Mutating a minibinder against an IS110 family transposase

The target is an IS110 family transposase from Mycobacteriales, possibly a single domain of it.

Target sequence: MIFVGNDWASDHHDVCVMDETGRVLATRRCAESAAGMTALHDLLARFAEEPAQVVVGIETEHGMWVTALVAAGYQVY

Starting binder sequence: MTKVQREIARQAGFPTSIYDSIMRQIREGGDPAHIQRRIDAFKEFGESVVRELAGAARERLRAALEEFIRMLRRELREMRRAAQ

Here is the predicted structure of the unmutated complex.
């Protein structure tokens, strides 16, 4: 199980990938764009074989970014 | 998905692994409501990518996206029918 903290700023997302103990496995600044989402997806694939293994915490309910996370099959809260 | 469609998506920076993941979930008999939500989200995300492109690249991805969605929706309908 991989946990992702997604901190949204004006034109980018600061992402922190963690294991079940809260140990940071990776961090990345992703542009709020299709390219940024593709980069995030590729990063997460390095740590999880299945999307269901990924839990994303983000404090917004709408927008292109959340839509892309849902499409990817991640658990989004 | 054809090799041509995958190449069109790759050139646009659009991840085809999402399509493959949704298709796998359908084939494994996943929750239809969840699958429907993923397909709808995939369409919305793909449309946002299309809007960022121009010219022939935009039209190629738009056409590929329409086909991706059509194939996913057809596969979901087949799964629902088989479950009845």

All structures and binding outcomes here are computed predictions, not measurements.

Variant 1 makes R38K/F45Y in helix 2 of the starting binder, which serves as the parent sequence. Binder R38 hydrogen bonds to the backbone of target A71 and A72 and rests against G73, while binder F45 lies against target M37, M64 and A68. Once R38K/F45Y is made, the predicted interaction is undermined, and the parent stays. The variant cannot be placed reliably on the target, so its contacts are unknown. Lysine may fail to reproduce arginine's hydrogen bonds, or the tyrosine hydroxyl may suit the nonpolar patch poorly.

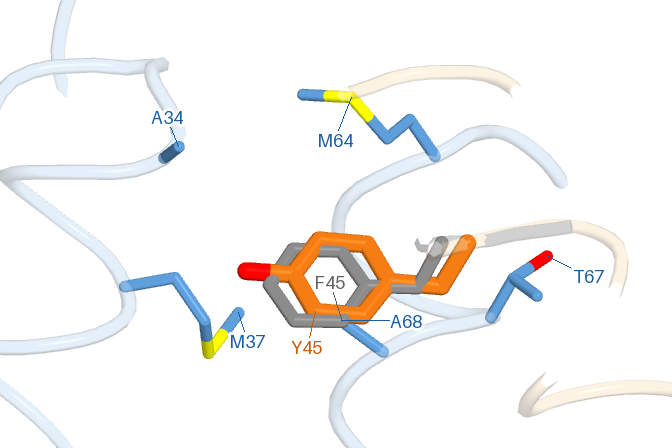
F45Y near target A34, M37, M64, T67 and A68, with the old side chain gray, the new one orange and target residues blue. These views use one predicted model apiece and draw its polar contacts as dashes; a bond that most other predictions lack is treated as absent in the text.

Variant 2 is A41Y/F42V. Binder A41 sits against target T67, V70 and A71, and binder F42 only grazes A71. The short version for A41Y/F42V: likely worse binding than the parent. No dependable binding geometry emerges. One plausible reason is that a tyrosine ring needs more room than the alanine leaves.

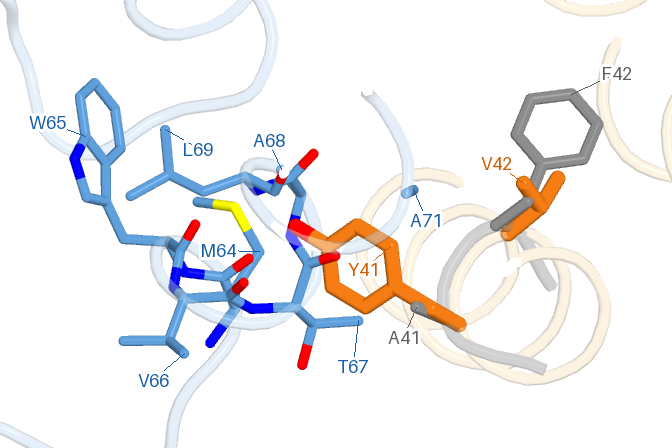
A41Y/F42V, overlaid on the parent's pose, with target residues M64 through L69 and A71.

Variant 3 combines R37I/A41G/F42L. Binder R37 and F42 brush target V70 and A71 respectively, flanking the closer contact made by binder A41. Under these mutations, the predicted affinity moves downward, and the binder's placement is uncertain. Glycine removes the methyl group that touched the target and tends to loosen helices, which could contribute to the loss.

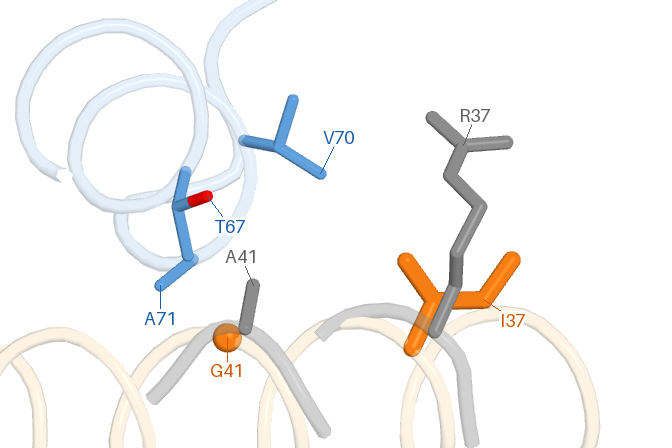
A41G and R37I with target T67, V70 and A71.

Variant 4 is G13L/I18Q/F42W. In binder helix 1, G13 makes a backbone hydrogen bond to target T38, and I18 leans on target A71 and A72. Binder F42 lightly touches the same A71. Once G13L/I18Q/F42W is made, the modelled interaction is weakened. No trustworthy complex shows why, but polar glutamine may be a poor partner for two alanines.

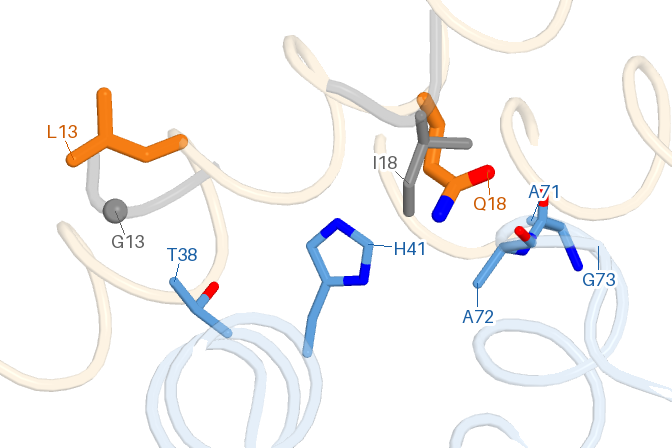
G13L and I18Q, overlaid on the parent's pose, with target T38, H41, A71, A72 and G73.

Variant 5 carries I22Y/A41E/E52K. Binder I22 skims target A71, binder A41 meets target T67, V70 and A71, and binder E52 is in marginal contact with target S33 and A34. In short, binding is likely worse. The prediction settles on no clear arrangement. Burying a charged glutamate against a largely nonpolar surface could be costly, though the other mutations may share the blame.

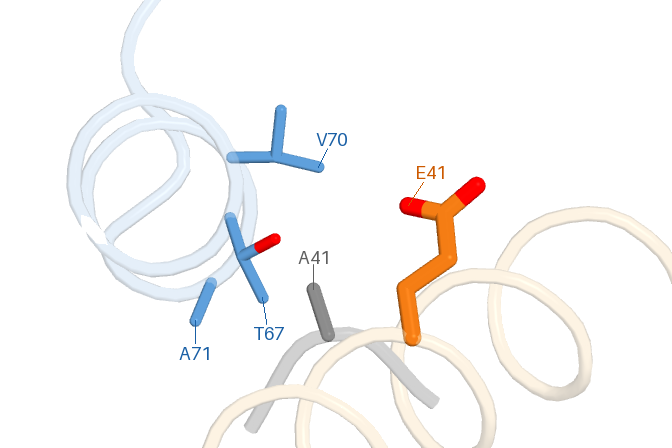
A41E, overlaid on the parent's pose, with target T67, V70 and A71.

Variant 6 is I18W/E44L/E52Q. Binder I18 contacts target A71 and A72, binder E44 rests on target T67, and binder E52 just reaches target S33 and A34. Under I18W/E44L/E52Q, the computed affinity falls. The bound position is unresolved, so it is only a guess that tryptophan fits poorly in the isoleucine's space.

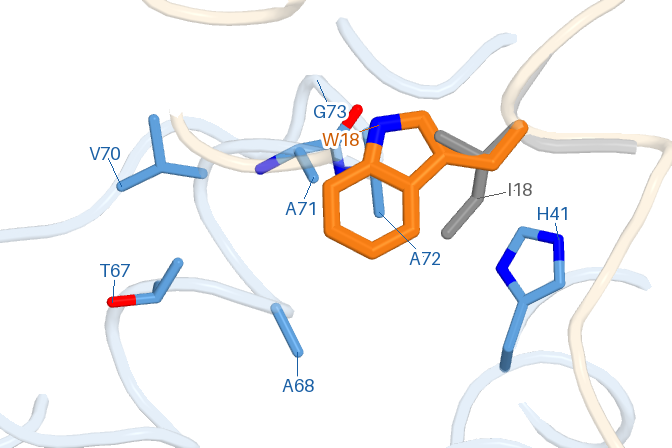
I18W, overlaid on the parent's pose, with target H41, T67, A68 and V70 through G73.

Variant 7 pairs I18W/A41M, replacing two binder residues that meet target A71 from different helices. Once both are made, the interaction is predicted to suffer. Again the binder finds no reliable placement. Enlarging both side chains around one target alanine may hold the surfaces apart.

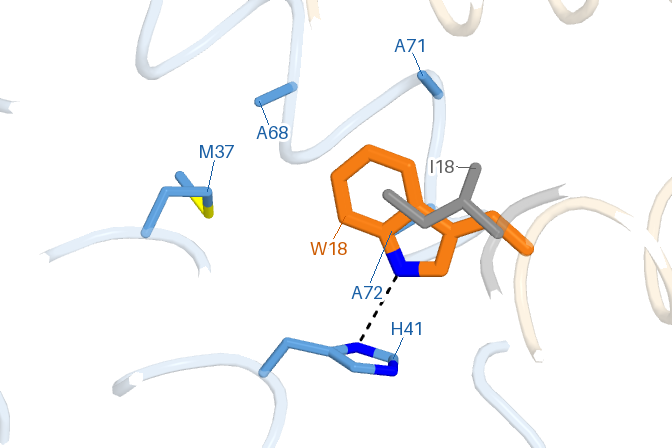
I18W with target M37, H41, A68, A71 and A72.

Variant 8 is S17T/F45Y/S48N. Binder S17 hydrogen bonds to target H41, binder F45 covers target M37, M64 and A68, and binder S48 grazes that M64. The short version: likely worse binding, so the starting design remains the parent. The complex is too uncertain to read contacts from. These chemically modest changes share F45Y with variant 1, which casts suspicion on the added hydroxyl without isolating it.

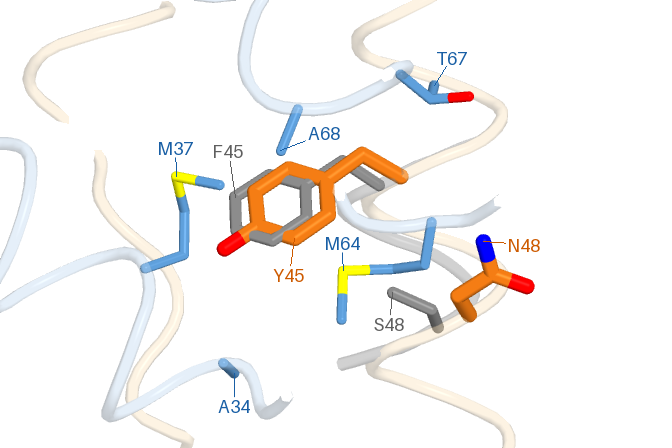
F45Y and S48N with target A34, M37, M64, T67 and A68.

Variant 9 makes D20R/S21N/S48Y. Binder D20 has no lasting contact with the target, binder S21 brushes target P51 and A72, and binder S48 only just meets target M64. Under D20R/S21N/S48Y, the predicted affinity moves sharply upward, and this variant becomes the parent sequence.

Binder Y48 now lies against target S33, A34 and M64, whereas binder R20 and N21 engage no more than their predecessors. Elsewhere, binder F14 gains contact with target M37, T38 and H41, and binder G13 loses its hydrogen bond to T38. The tyrosine is the likeliest contributor of the three: its ring covers surface that serine cannot reach and may shift how helix 1 is seated.

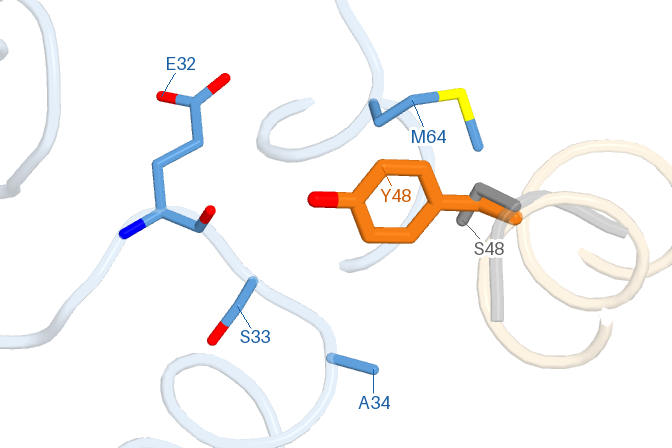
S48Y with target E32, S33, A34 and M64.

Variant 10 adds G13R/S17W. In the new parent, binder G13 has no steady partner, and binder S17 touches target H41 only faintly. Once G13R/S17W is made, the modelled interaction is greatly strengthened, and both mutations are carried forward into the parent sequence.

Binder R13 forms a salt bridge with target D42, and binder W17 spreads over target H41, P51 and A72. Both positions apparently had room to spare, letting arginine reach an opposite charge and the broad indole cover ring and methyl surfaces. Because the mutations arrive together, their shares of the gain are unknown.

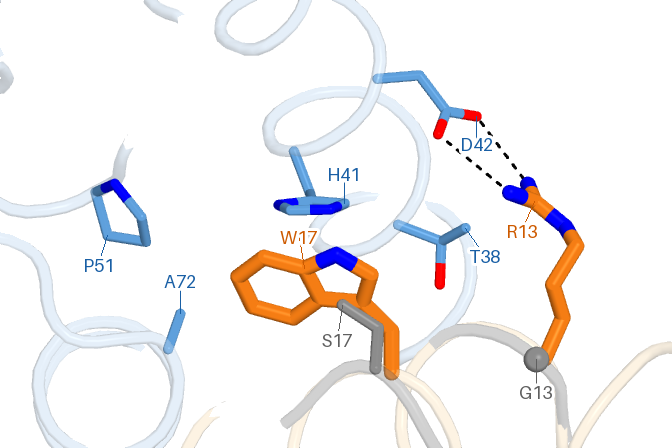
S17W and G13R with target T38, H41, D42, P51 and A72.

Variant 11 is F14W/E44K/V49S. Binder F14 nestles among target M37, T38, H41 and A72, while binder E44 and V49 contact target T67 and A34 respectively. The short version for F14W/E44K/V49S: likely much worse binding than the parent. No credible bound arrangement remains. Tryptophan may overfill the phenylalanine's site, although the charge reversal or the loss of valine's nonpolar surface could also matter.

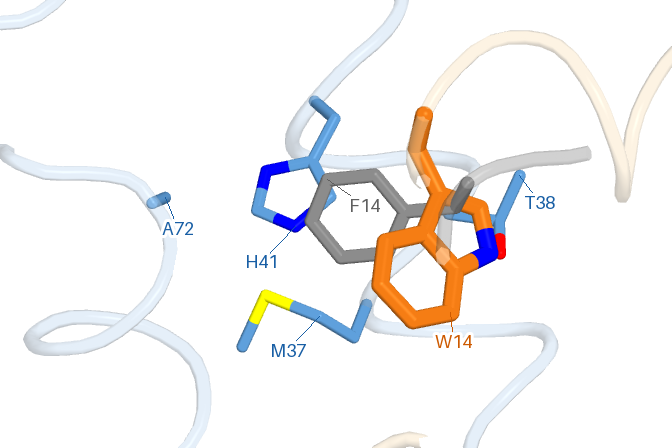
F14W with target M37, T38, H41 and A72.

Variant 12, F45R/Y48I, replaces two aromatic residues. Binder F45 covers target M37, M64 and A68, and binder Y48 lies against target S33 and M64. Under F45R/Y48I, the expected affinity drops steeply, and the binder cannot be positioned with confidence. A likely explanation is that target M64 loses both neighbouring rings while a charge enters a hydrophobic patch.

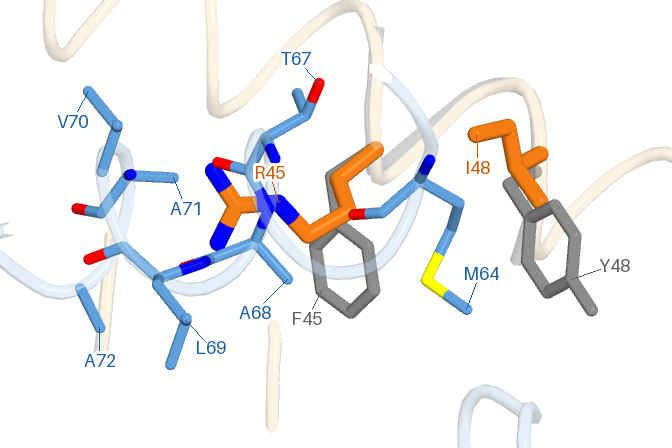
F45R/Y48I, overlaid on the parent's pose, with target M64 and T67 through A72.

Variant 13 combines I18Y/A41M/F45R. Binder I18 touches target A71, binder A41 fits against target T67, V70 and A71, and binder F45 occupies the patch formed by target M37, M64 and A68. Once these mutations are made, the predicted interaction is severely undermined. The new contacts cannot be established, but crowding around target A71 and a charge beside the methionines are both plausible causes.

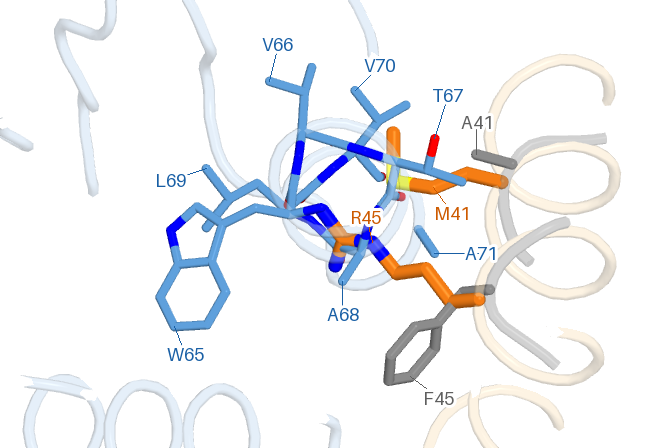
F45R and A41M, overlaid on the parent's pose, with target residues W65 through A71.

Variant 14 is Q11E/Q25E. Binder Q11 skims target A34, and binder Q25 makes no consistent contact. The short version: likely no change in binding, and the parent is kept. Binder E11 still skims A34 and binder E25 stays free, although binder V49 loses its contact with target A34. The two mutated positions seem peripheral enough to tolerate negative charge.

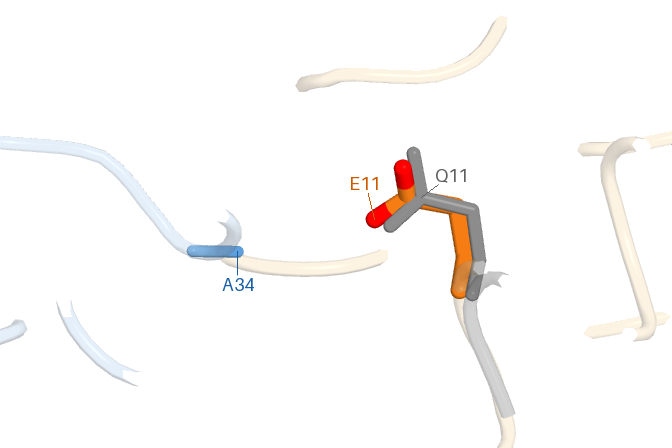
Q11E with target A34.

Variant 15, R13G/Y48S, restores two starting residues. Binder R13 pairs with target D42, and binder Y48 rests on target S33 and M64. Under R13G/Y48S, the predicted affinity moves far downward, so the parent stays.

Binder G13 regains its backbone hydrogen bond to target T38 but cannot form the salt bridge, and binder S48 keeps only target M64. Binder F14 also loses target M37, T38 and H41. Those contacts first appeared alongside Y48, while position 13 was still glycine, which suggests that the tyrosine helps seat F14. A mutation can thus matter well beyond its immediate neighbours.

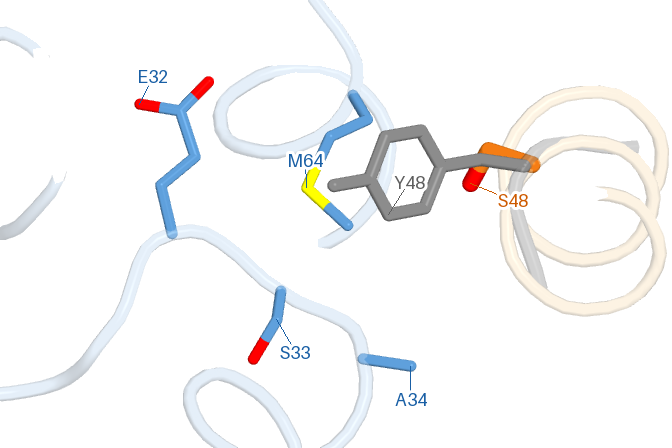
Y48S with target E32, S33, A34 and M64.

Variant 16 is E44D/F45Y/E52M. Binder E44 contacts target T67, and binder F45 covers target M37, M64 and A68. In this parent, binder E52 sits against target S33 and A34 and hydrogen bonds to the A34 backbone. Once E44D/F45Y/E52M is made, the computed interaction is weakened, and the mutations are dropped.

The shorter binder D44 hardly reaches target T67, and binder M52 has no stable contact. Target A34 gains binder Y48 as a partner but loses V49. Binder Y45 keeps the phenylalanine's contacts, so the loss may stem from positions 44 and 52, though a cost from the hydroxyl cannot be excluded.

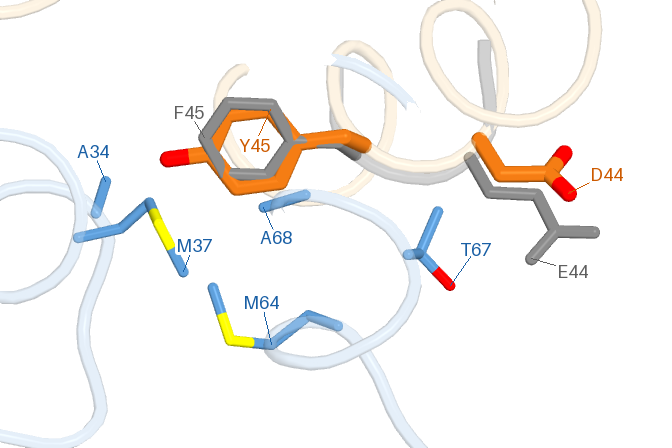
F45Y and E44D with target A34, M37, M64, T67 and A68.

The best design overall is variant 10, which carries G13R/S17W/D20R/S21N/S48Y. It is predicted to bind far better than the starting design, with a confidently modelled interface.

Final sequence: MTKVQREIARQARFPTWIYRNIMRQIREGGDPAHIQRRIDAFKEFGEYVVRELAGAARERLRAALEEFIRMLRRELREMRRAAQ

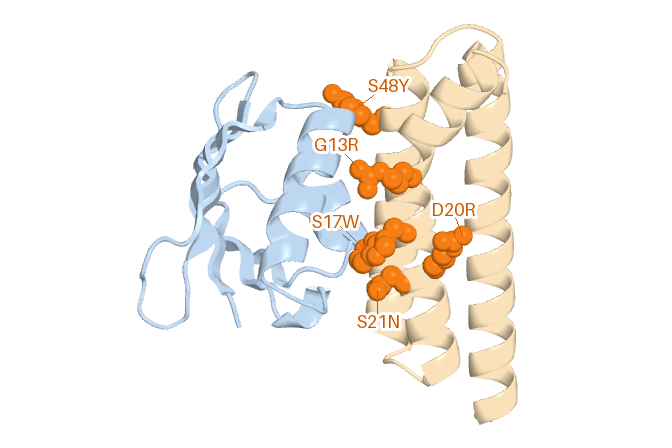
The whole final complex, with the target pale blue, the binder pale orange and side chains that differ from the start as orange spheres.

For this target, the predictions favor a binder that keeps its close nonpolar fit and adds large side chains where small ones fall short of the surface. On binder helix 1, that means arginine at 13 for target D42, phenylalanine at 14 for target M37, T38, H41 and A72, and tryptophan at 17 for target H41, P51 and A72. Isoleucine at 18 meets target A71, and arginine at 24 forms a salt bridge with target E50.

On binder helix 2, they favor arginine at 38 for the backbone of target A71 and A72, a small alanine at 41 against target T67, V70 and A71, and phenylalanine at 45 with tyrosine at 48 around target M64. Glutamate at 44 reaches target T67, while valine at 49 and a hydrogen-bonding glutamate at 52 meet target A34. Binder positions 11, 20, 21 and 25 make little direct contact.

The predictions argue against replacing binder A41 with glycine or a larger residue, making I18 aromatic or polar, enlarging F14, giving F45 a hydroxyl or a charge, and shrinking R13 or Y48. Each of these changes appears only alongside others, so they are best treated as inferred risks.